# Reshaping a minibinder for a thioredoxin domain-containing protein

A tryptophan sits on a loop of the target, just ahead of a Cys-Pro-Pro-Cys motif, offering its broad ring to a binding partner. The target is a thioredoxin domain-containing protein from Heterotrichida, and the partner here is a 64-residue minibinder. None of these designs has been made or tested, so all structures and outcomes are computed predictions.

Target sequence: MAFLGKILHSKAGNVSTSILSFKSPLLLYFSASWCPPCRSFTPILSEFYTKVNTPKKQCEIIFSTFDETKNDFDDYYEKMPWLTIPFEDKDIVINLAKKFEIESIPTLVLIDEKGNALSKSCRHEVTNKGVEALYSFKLLLSKN

Starting binder sequence: NAIEEFLEEVEKKDPEVARKGKEYVEKNGSDPKELRKYMAEVIDGSPYRDELRVIRFVALMLSQ

Predicted complex (target, then binder):
């Protein structure tokens, strides 16, 4: 998991990247508070996350911030129930953005354990299908 | 180099913003911090500012 660094932050404390499971979908969410479409999508994604993970966790999301100040990052992350790359790890976020050729945000990427993108259009799946998008993500994982 | 790559990507979206960036570098040099500040102002005036902010972030935030 070197491409994600060693430590992620959560609402409940730090998490080692070594414990991430790829039995379930893992999604990278590129976003920023200065982006109006991001602010509109984040609550939609939060509803998806909460629904698919209740009562049993079936999906993980990791926020990759394009916010430029700690204050903006902190304020925006307060709205998110998932994991985040630490704000200080800008090199990790930039390297991921280059790897996946991120040209716009919000972008939601489904990844495998090798760090390959299985889909870069997961935002459309969540927006169009709601909780049913989980099936699409699971199917992509099973074929990999 | 990161500045050349940045200006090439900017030109694909808004050639006028790219031209201003190239002129700035020619006159003032390529100090990453100063270029980053200048380009934030120029990008704010572009109809493509949301995409250009992503390009600026990816290209210039580690150039310190």
């Amino acid at each position: 998991m070197a491409f994600l660094g060693k430590i992620l932050h959560s609402k409940a404390g730090n998490v080692s990247t070594s414990i991430l499971s790829f039995k379930s979908p893992l999604l990278l969410y590129f976003s920023a508070s200065w982006c109006p479409p991001c602010r509109s999508f984040t609550p939609i994604l939060s509803e998806f996350y909460t629904k698919v993970n209740t009562p049993k966790k079936q999906c993980e999301i990791i926020f990759s911030t394009f916010d430029e100040t700690k204050n903006d990052f902190d304020d925006y992350y307060e709205k998110m129930p998932w994991l985040t790359i630490p704000f200080e790890d800008k090199d990790i976020v930039i390297n991921l953005a280059k790897k996946f050729e991120i040209e716009s945000i919000p972008t939601l990427v489904l990844i495998d354990e090798k760090g390959n993108a299985l889909s870069k259009s997961c935002r459309h799946e969540v927006t169009n299908k709601g909780v049913e998008a989980l099936y699409s993500f699971k199917l992509l994982l099973s074929k990999n | 180099n990161a500045i050349e790559e940045f200006l090439e990507e900017v030109e694909k979206k808004d050639p006028e913003v790219a031209r201003k960036g190239k002129e700035y570098v020619e006159k003032n040099g390529s100090d990453p911090k100063e270029l980053r500040k200048y380009m934030a102002e120029v990008i704010d005036g572009s109809p493509y500012r949301d995409e250009l902010r992503v390009i600026r972030f990816v290209a210039l935030m580690l150039s310190q």

The binder meets the target through its fourth helix and the loop that follows. On the helix, R53 lies against the target's tryptophan, W34, and R56 forms a salt bridge with target E68. Binder V54, F57 and V58 gather around target F66. In the loop, binder M61 touches target E68, while L62 rests on target D91 and I94.

Each trial edits the working design, the best one so far, and is judged against it.

## 1. R56→A + F57→Y + V58→L + A59→I

Bearing R56→A + F57→Y + V58→L + A59→I, the binder is predicted to bind far less strongly. It has no reliable placement, so only the old contacts can guide us. Alanine removes the charge that pairs with target E68, tyrosine adds a hydroxyl near target F66 and I94, and leucine adds bulk near F66 and K98. Binder A59 has no steady contact to lose. The blame cannot be divided among these helix edits, and none is kept.

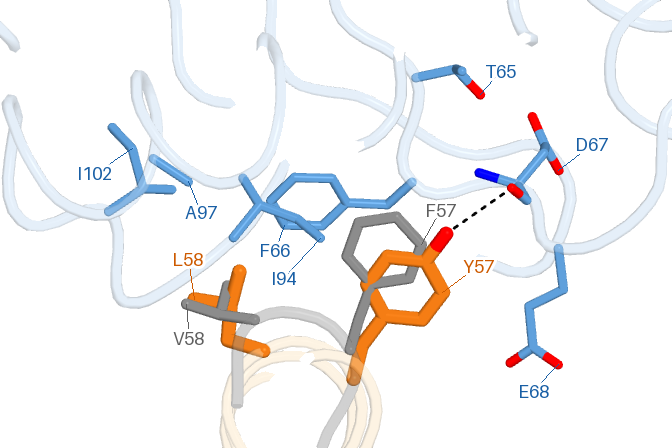
F57→Y and V58→L near target F66, E68, I94 and A97, with old side chains in gray, new ones in orange and target residues in blue. The close-ups each come from a single predicted structure, whose polar contacts are dashed; the description keeps to bonds found in a majority of the models.

## 2. R53→K + F57→Q

Carrying R53→K + F57→Q, the modelled complex appears far less stable than the working design, and its arrangement is uncertain. Lysine preserves the positive charge beside target W34. Glutamine is the sharper chemical change, putting a polar amide where an aromatic ring meets target F66, E68 and I94. Lost nonpolar packing is a plausible cause, though this trial does not separate the edits.

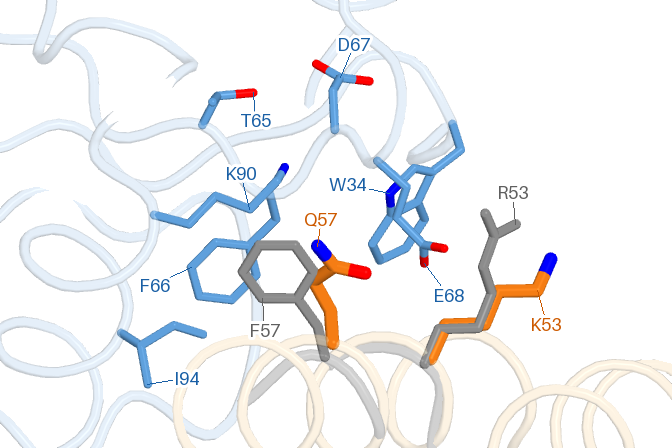
F57→Q and R53→K, overlaid on the earlier design's pose, with target W34, F66, E68 and I94.

## 3. L62→F

With L62→F, the prediction is a looser binder than the working design. Leucine in this loop position touches target D91 and I94, whereas phenylalanine keeps only I94. A larger hydrophobic residue does not always cover more surface, and the rigid, flat ring may fit this target helix less well than a branched chain. L62 stays.

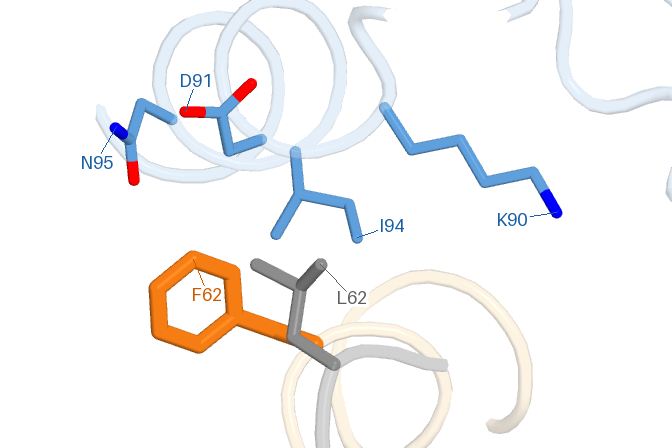
L62→F beside target K90, D91, I94 and N95.

## 4. R53→K

R53→K moves predicted binding in no clear direction. Lysine lies against target W34 just as arginine does. Both have a hydrocarbon stem ending in a positive charge, a combination suited to an aromatic face, so arginine's particular head group seems dispensable. With nothing gained, the working design keeps R53.

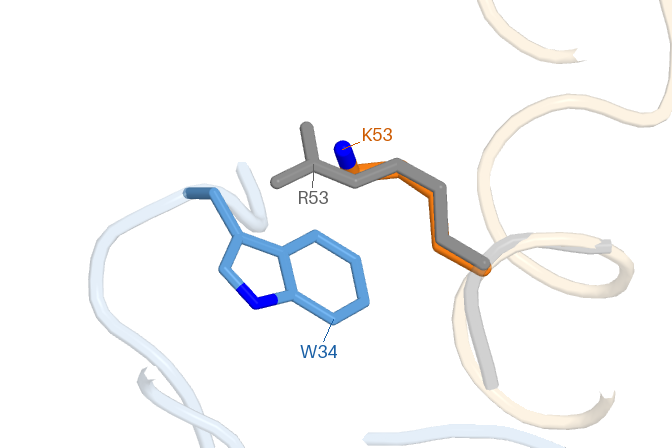
R53→K next to target W34.

## 5. R53→Q + V54→L + F57→L + M61→I

The binder bearing R53→Q + V54→L + F57→L + M61→I is expected to stick far worse than the working design. No dependable complex emerges. The edits remove a charge beside target W34, reshape the side chains around target F66 and introduce branching next to target E68. Apart from glutamine, all the replacements remain hydrophobic, which hints that shape matters as well as greasiness.

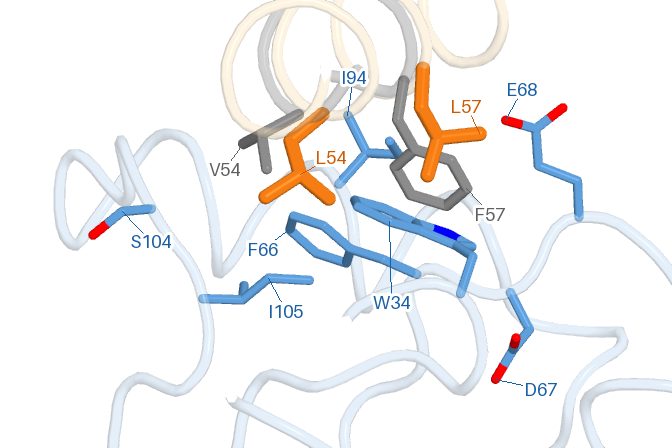
V54→L and F57→L, superimposed on the earlier design's pose, near target F66, E68, I94 and I105.

## 6. R53→E + V54→L + F57→S + L62→Y

Carrying R53→E + V54→L + F57→S + L62→Y, the binder is predicted to attach far less firmly. Its position on the target is unresolved. Glutamate reverses the charge beside target W34, and serine is too small and polar to replace a ring against target F66 and I94. Leucine and tyrosine add bulk at binder positions 54 and 62. Any of these could contribute, and the starting sequence remains the working design.

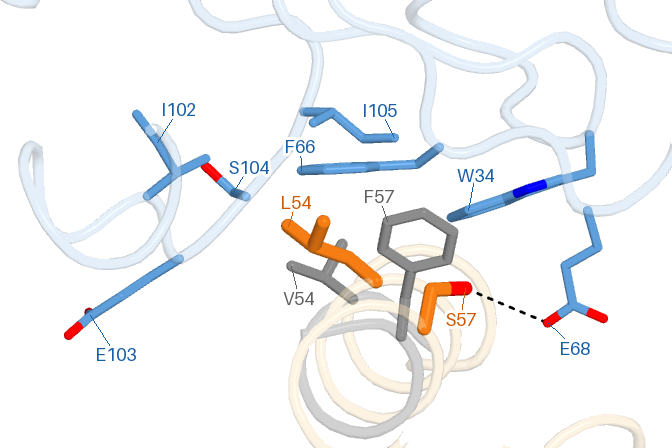
V54→L and F57→S with target W34, F66, E68 and I105.

## 7. D50→F

Bearing D50→F, the binder is predicted to bind more strongly. The original aspartate, on the fourth helix, only grazes target W34. Phenylalanine settles against that tryptophan and also reaches target P36. Both offer largely nonpolar rings, so the gain probably comes from covering them with a hydrophobic side chain in place of a short, charged one. F50 enters the working design.

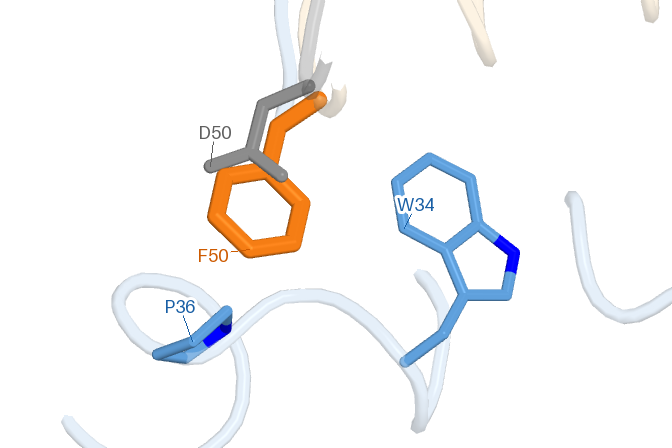
D50→F beside target W34 and P36.

## 8. F50→Y + R53→F

With F50→Y + R53→F, the computed complex appears far less stable than the working design. Both edited positions normally lean on target W34, but the variant cannot be placed with confidence. The new hydroxyl may be awkward to bury, or a second binder ring may crowd the tryptophan while removing a useful charge. Both edits are dropped.

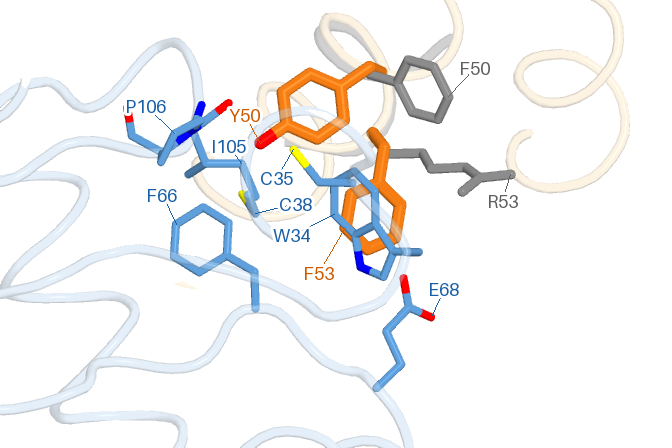
F50→Y and R53→F, laid over the earlier design's pose, near target W34, C35, C38 and F66.

## 9. F57→H

For F57→H, the prediction is a much looser binder, with no trustworthy binding geometry. This edit isolates the ring that contacts target F66, E68 and I94. Histidine is also aromatic, but it is smaller, and its nitrogens need hydrogen-bond partners when buried. The likely lesson is that this spot wants a nonpolar ring, and F57 is retained.

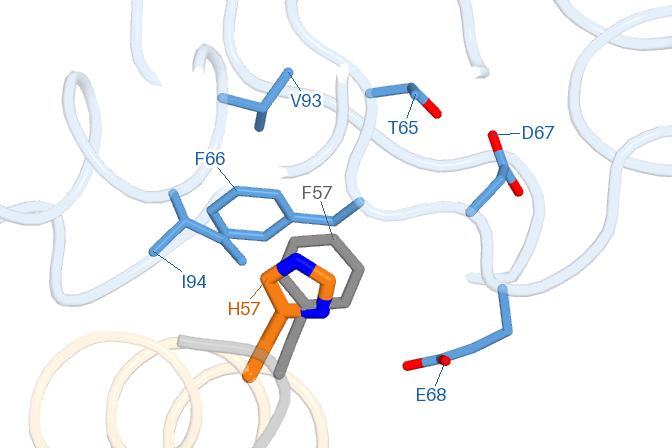
F57→H among target F66, D67, E68 and I94.

## 10. V54→L + M61→V

V54→L + M61→V sends predicted binding sharply downward and leaves the new contacts undetermined. Binder V54 fits against target F66, E103 and I105, and leucine moves its branch point one carbon outward. Valine at binder position 61 may be too short to reach target E68 as methionine does. Every variant with L54 so far has fared badly, but always alongside other edits, so leucine is only a suspect.

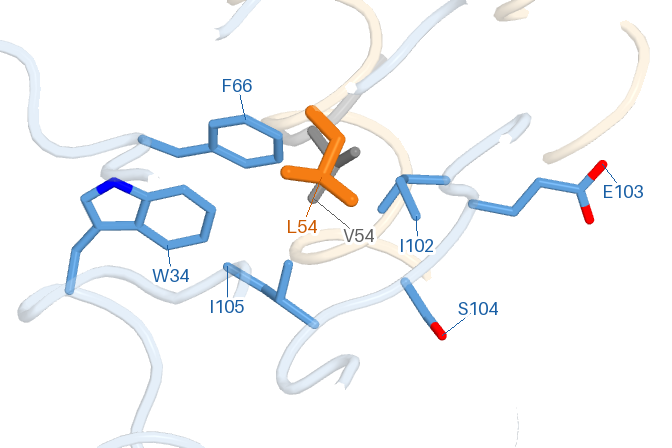
V54→L near target F66, E103, S104 and I105.

## 11. F50→W + R53→Q + V54→H + F57→I

The binder bearing F50→W + R53→Q + V54→H + F57→I is modelled as sticking far worse than the working design. It finds no convincing seat on the target. The first two edits change size and charge beside target W34. Around target F66, histidine brings polarity and isoleucine removes an aromatic face. Disturbing both regions together may leave little to hold the helix in place.

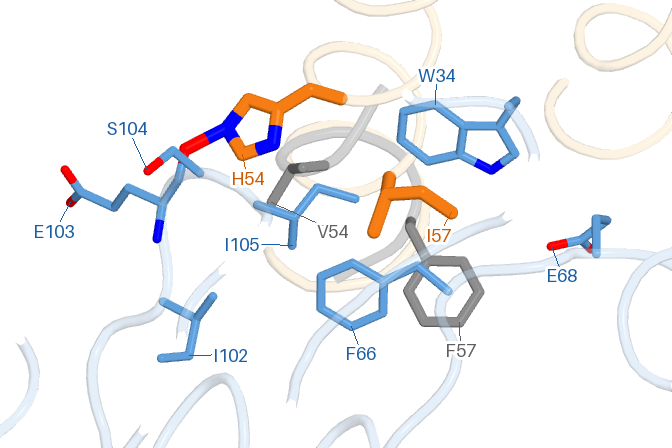
V54→H and F57→I with target W34, F66, E68 and I105.

## 12. F50→P

Carrying F50→P, the binder is expected to attach much less firmly, and its bound position becomes unclear. Proline's ring folds back onto its own backbone, so it probably cannot reach across target W34 and P36 as phenylalanine does. It also lacks a backbone amide hydrogen and may distort the binding helix. The working design keeps F50.

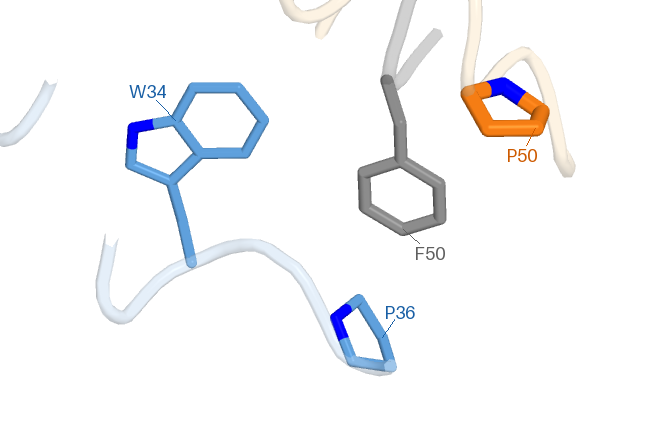
F50→P, overlaid on the earlier design's pose, beside target W34 and P36.

## 13. F50→D + R56→L + V58→I + L62→P

Bearing F50→D + R56→L + V58→I + L62→P, the binder is predicted to bind far less strongly. Here the new contacts can be read. Binder D50 touches target W34 but not P36, L56 gives up the salt bridge to target E68, and I58 meets target A97 and K98 while leaving F66. Binder P62 loses the hold that leucine has on target K90, D91 and I94 in the working design.

Unedited binder residues adjust too. R53 takes up a salt bridge with target E68, M61 reaches target K90, and F57 loses touch with E68. The new contacts apparently cannot offset the losses, and the variant is set aside.

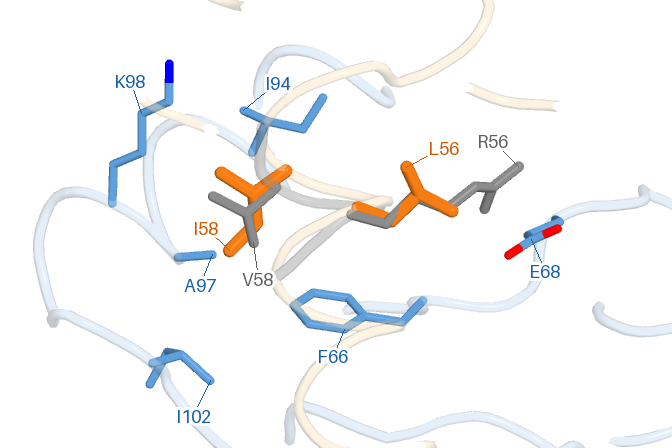
V58→I and R56→L near target F66, E68, A97 and K98.

## 14. E51→N + R53→L + R56→K + V58→M

Carrying E51→N + R53→L + R56→K + V58→M, the modelled complex appears much less stable than the working design. Binder E51 only brushes target E103, while the other positions engage target W34, E68, F66 and K98. Leucine removes a charge, lysine shortens the reach toward E68, and methionine puts a flexible chain in valine's place. Without a reliable structure, the contacts cannot tell us which change matters.

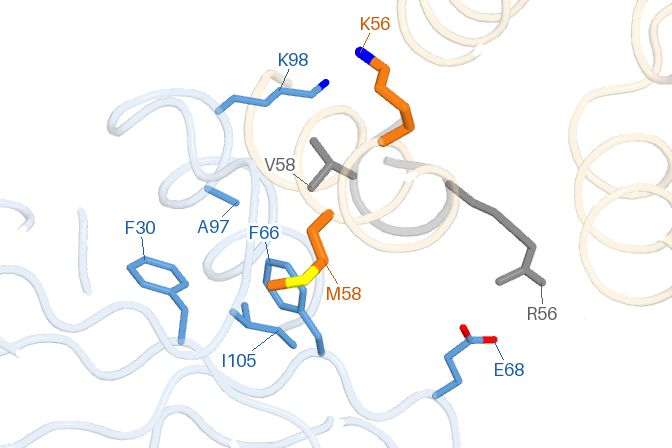
V58→M and R56→K, superimposed on the earlier design's pose, with target F66, E68, A97 and K98.

## 15. V54→I + V58→L

With V54→I + V58→L, the prediction is a tighter binder than the working design. Binder I54 keeps target F66 and I105 and trades E103 for S104. Binder L58 keeps F66 and shifts its side-chain contact from target K98 to I94 and A97. Nearby, binder M61 gains target K90.

Each edit adds a single carbon, plausibly filling spare room around F66, and isoleucine preserves valine's branching next to the backbone. The credit belongs to the pair, and both are carried forward. V58→L also appears in trial 1, a reminder that an edit from a poor combination can belong to a good one.

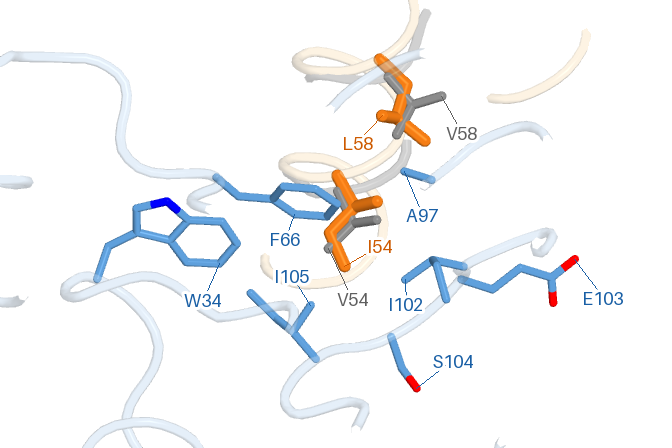
V54→I and V58→L among target F66, A97, S104 and I105.

## 16. R56→E + F57→M + M61→R + L62→D

R56→E + F57→M + M61→R + L62→D lowers predicted binding steeply, leaving no well-defined complex. Glutamate puts a negative charge opposite target E68, and aspartate does the same near target D91. Methionine removes the ring beside target F66, while arginine adds charge to a nonpolar loop position. Repulsion and lost packing are both reasonable explanations, and none of the edits is kept.

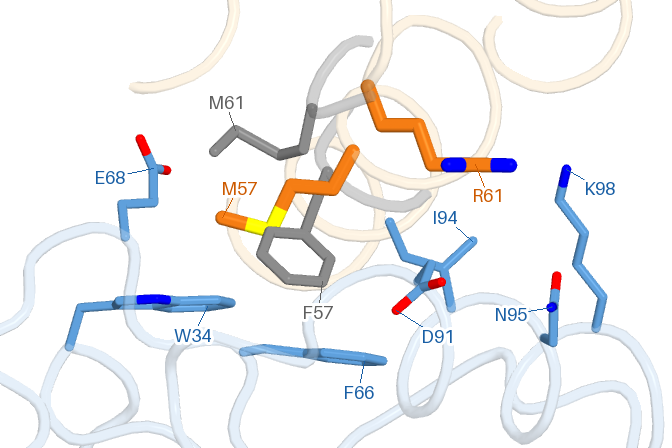
F57→M and M61→R near target F66, E68, D91 and I94.

## 17. R56→A

The binder bearing R56→A is predicted to stick far worse than the working design. The salt bridge to target E68 disappears, and alanine makes no lasting contact in its place. Binder L58 also loses its contact with target F66. This suggests that the arginine both attracts the target and helps set the helix where its hydrophobic residues can engage. R56 stays.

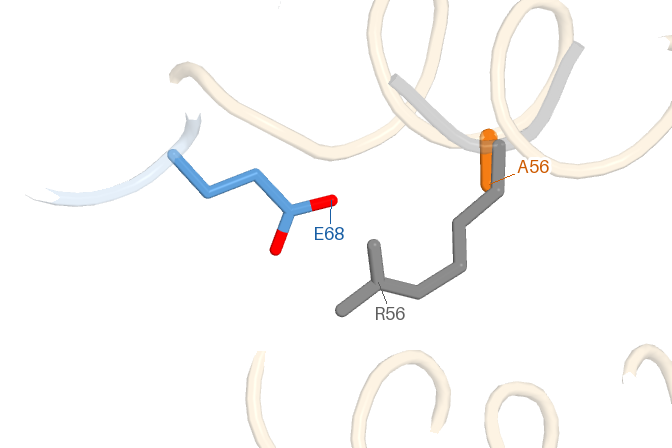
R56→A opposite target E68.

## 18. D31→N + P32→A + A40→Y + F50→L

Carrying D31→N + P32→A + A40→Y + F50→L, the binder is expected to attach more firmly. Binder position 31 lies in a loop and positions 32 and 40 in the third helix, none in steady contact with the target before or after. Binder L50 stays against target W34 but gives up P36.

These contacts do not explain the gain. Leucine may sit more comfortably on the tryptophan, or the other edits may benefit the binder's own fold. All four enter the working design.

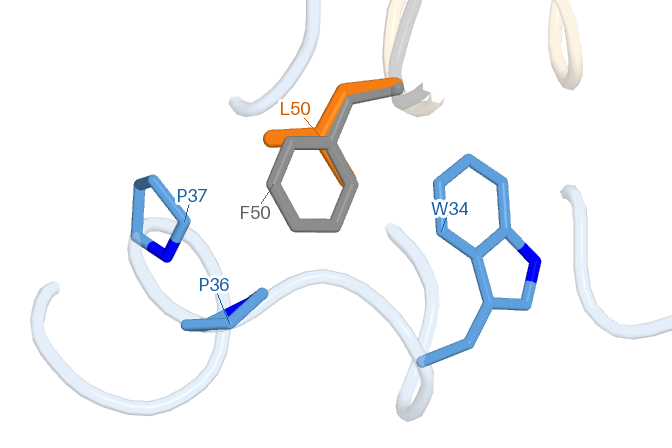
F50→L beside target W34, P36 and P37.

## The final design

The design from trial 18 is the best overall, with a confidently modelled interface and far better predicted binding than the start. Its net changes are D31→N + P32→A + A40→Y + D50→L + V54→I + V58→L.

Final binder sequence: NAIEEFLEEVEKKDPEVARKGKEYVEKNGSNAKELRKYMYEVIDGSPYRLELRIIRFLALMLSQ

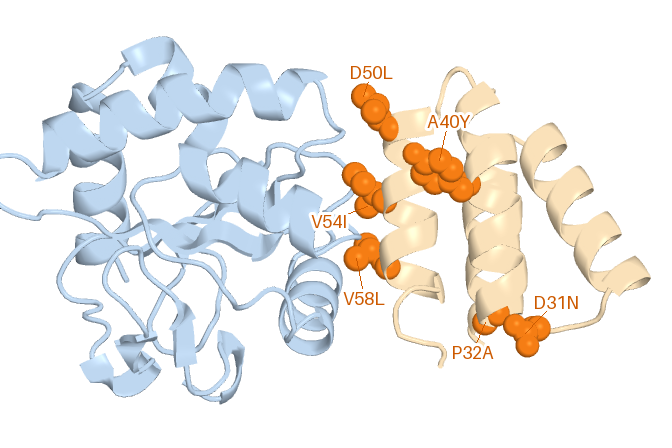
The whole final complex, with the target in pale blue, the binder in pale orange and side chains that differ from the start as orange spheres.

## What this target wants from a binder

The predictions favor a helix that surrounds target F66 with closely fitted hydrophobic side chains and offers a positive charge to target E68. The clearest evidence concerns binder F57 and R56, where a lone change to histidine or alanine, respectively, causes a large predicted loss. Beside them, I54 and L58 are favored as a pair, with L58 also making a backbone hydrogen bond to target K98 in the final model.

At target W34, the predictions favor a sizeable nonpolar residue at binder position 50: phenylalanine, or leucine as in the final combination. Arginine and lysine serve about equally at position 53. In the binder's closing loop, M61 and L62 cover target K90 and I94, and leucine is preferred to phenylalanine at 62.

The changes to avoid are proline at position 50, a polar substitute for F57 and loss of the R56 salt bridge. Leucine at 54 deserves caution, although it is never tried alone. Every variant that changes three or more contact positions at once is predicted to be far worse, so the results favor small adjustments around an intact R56 and F57.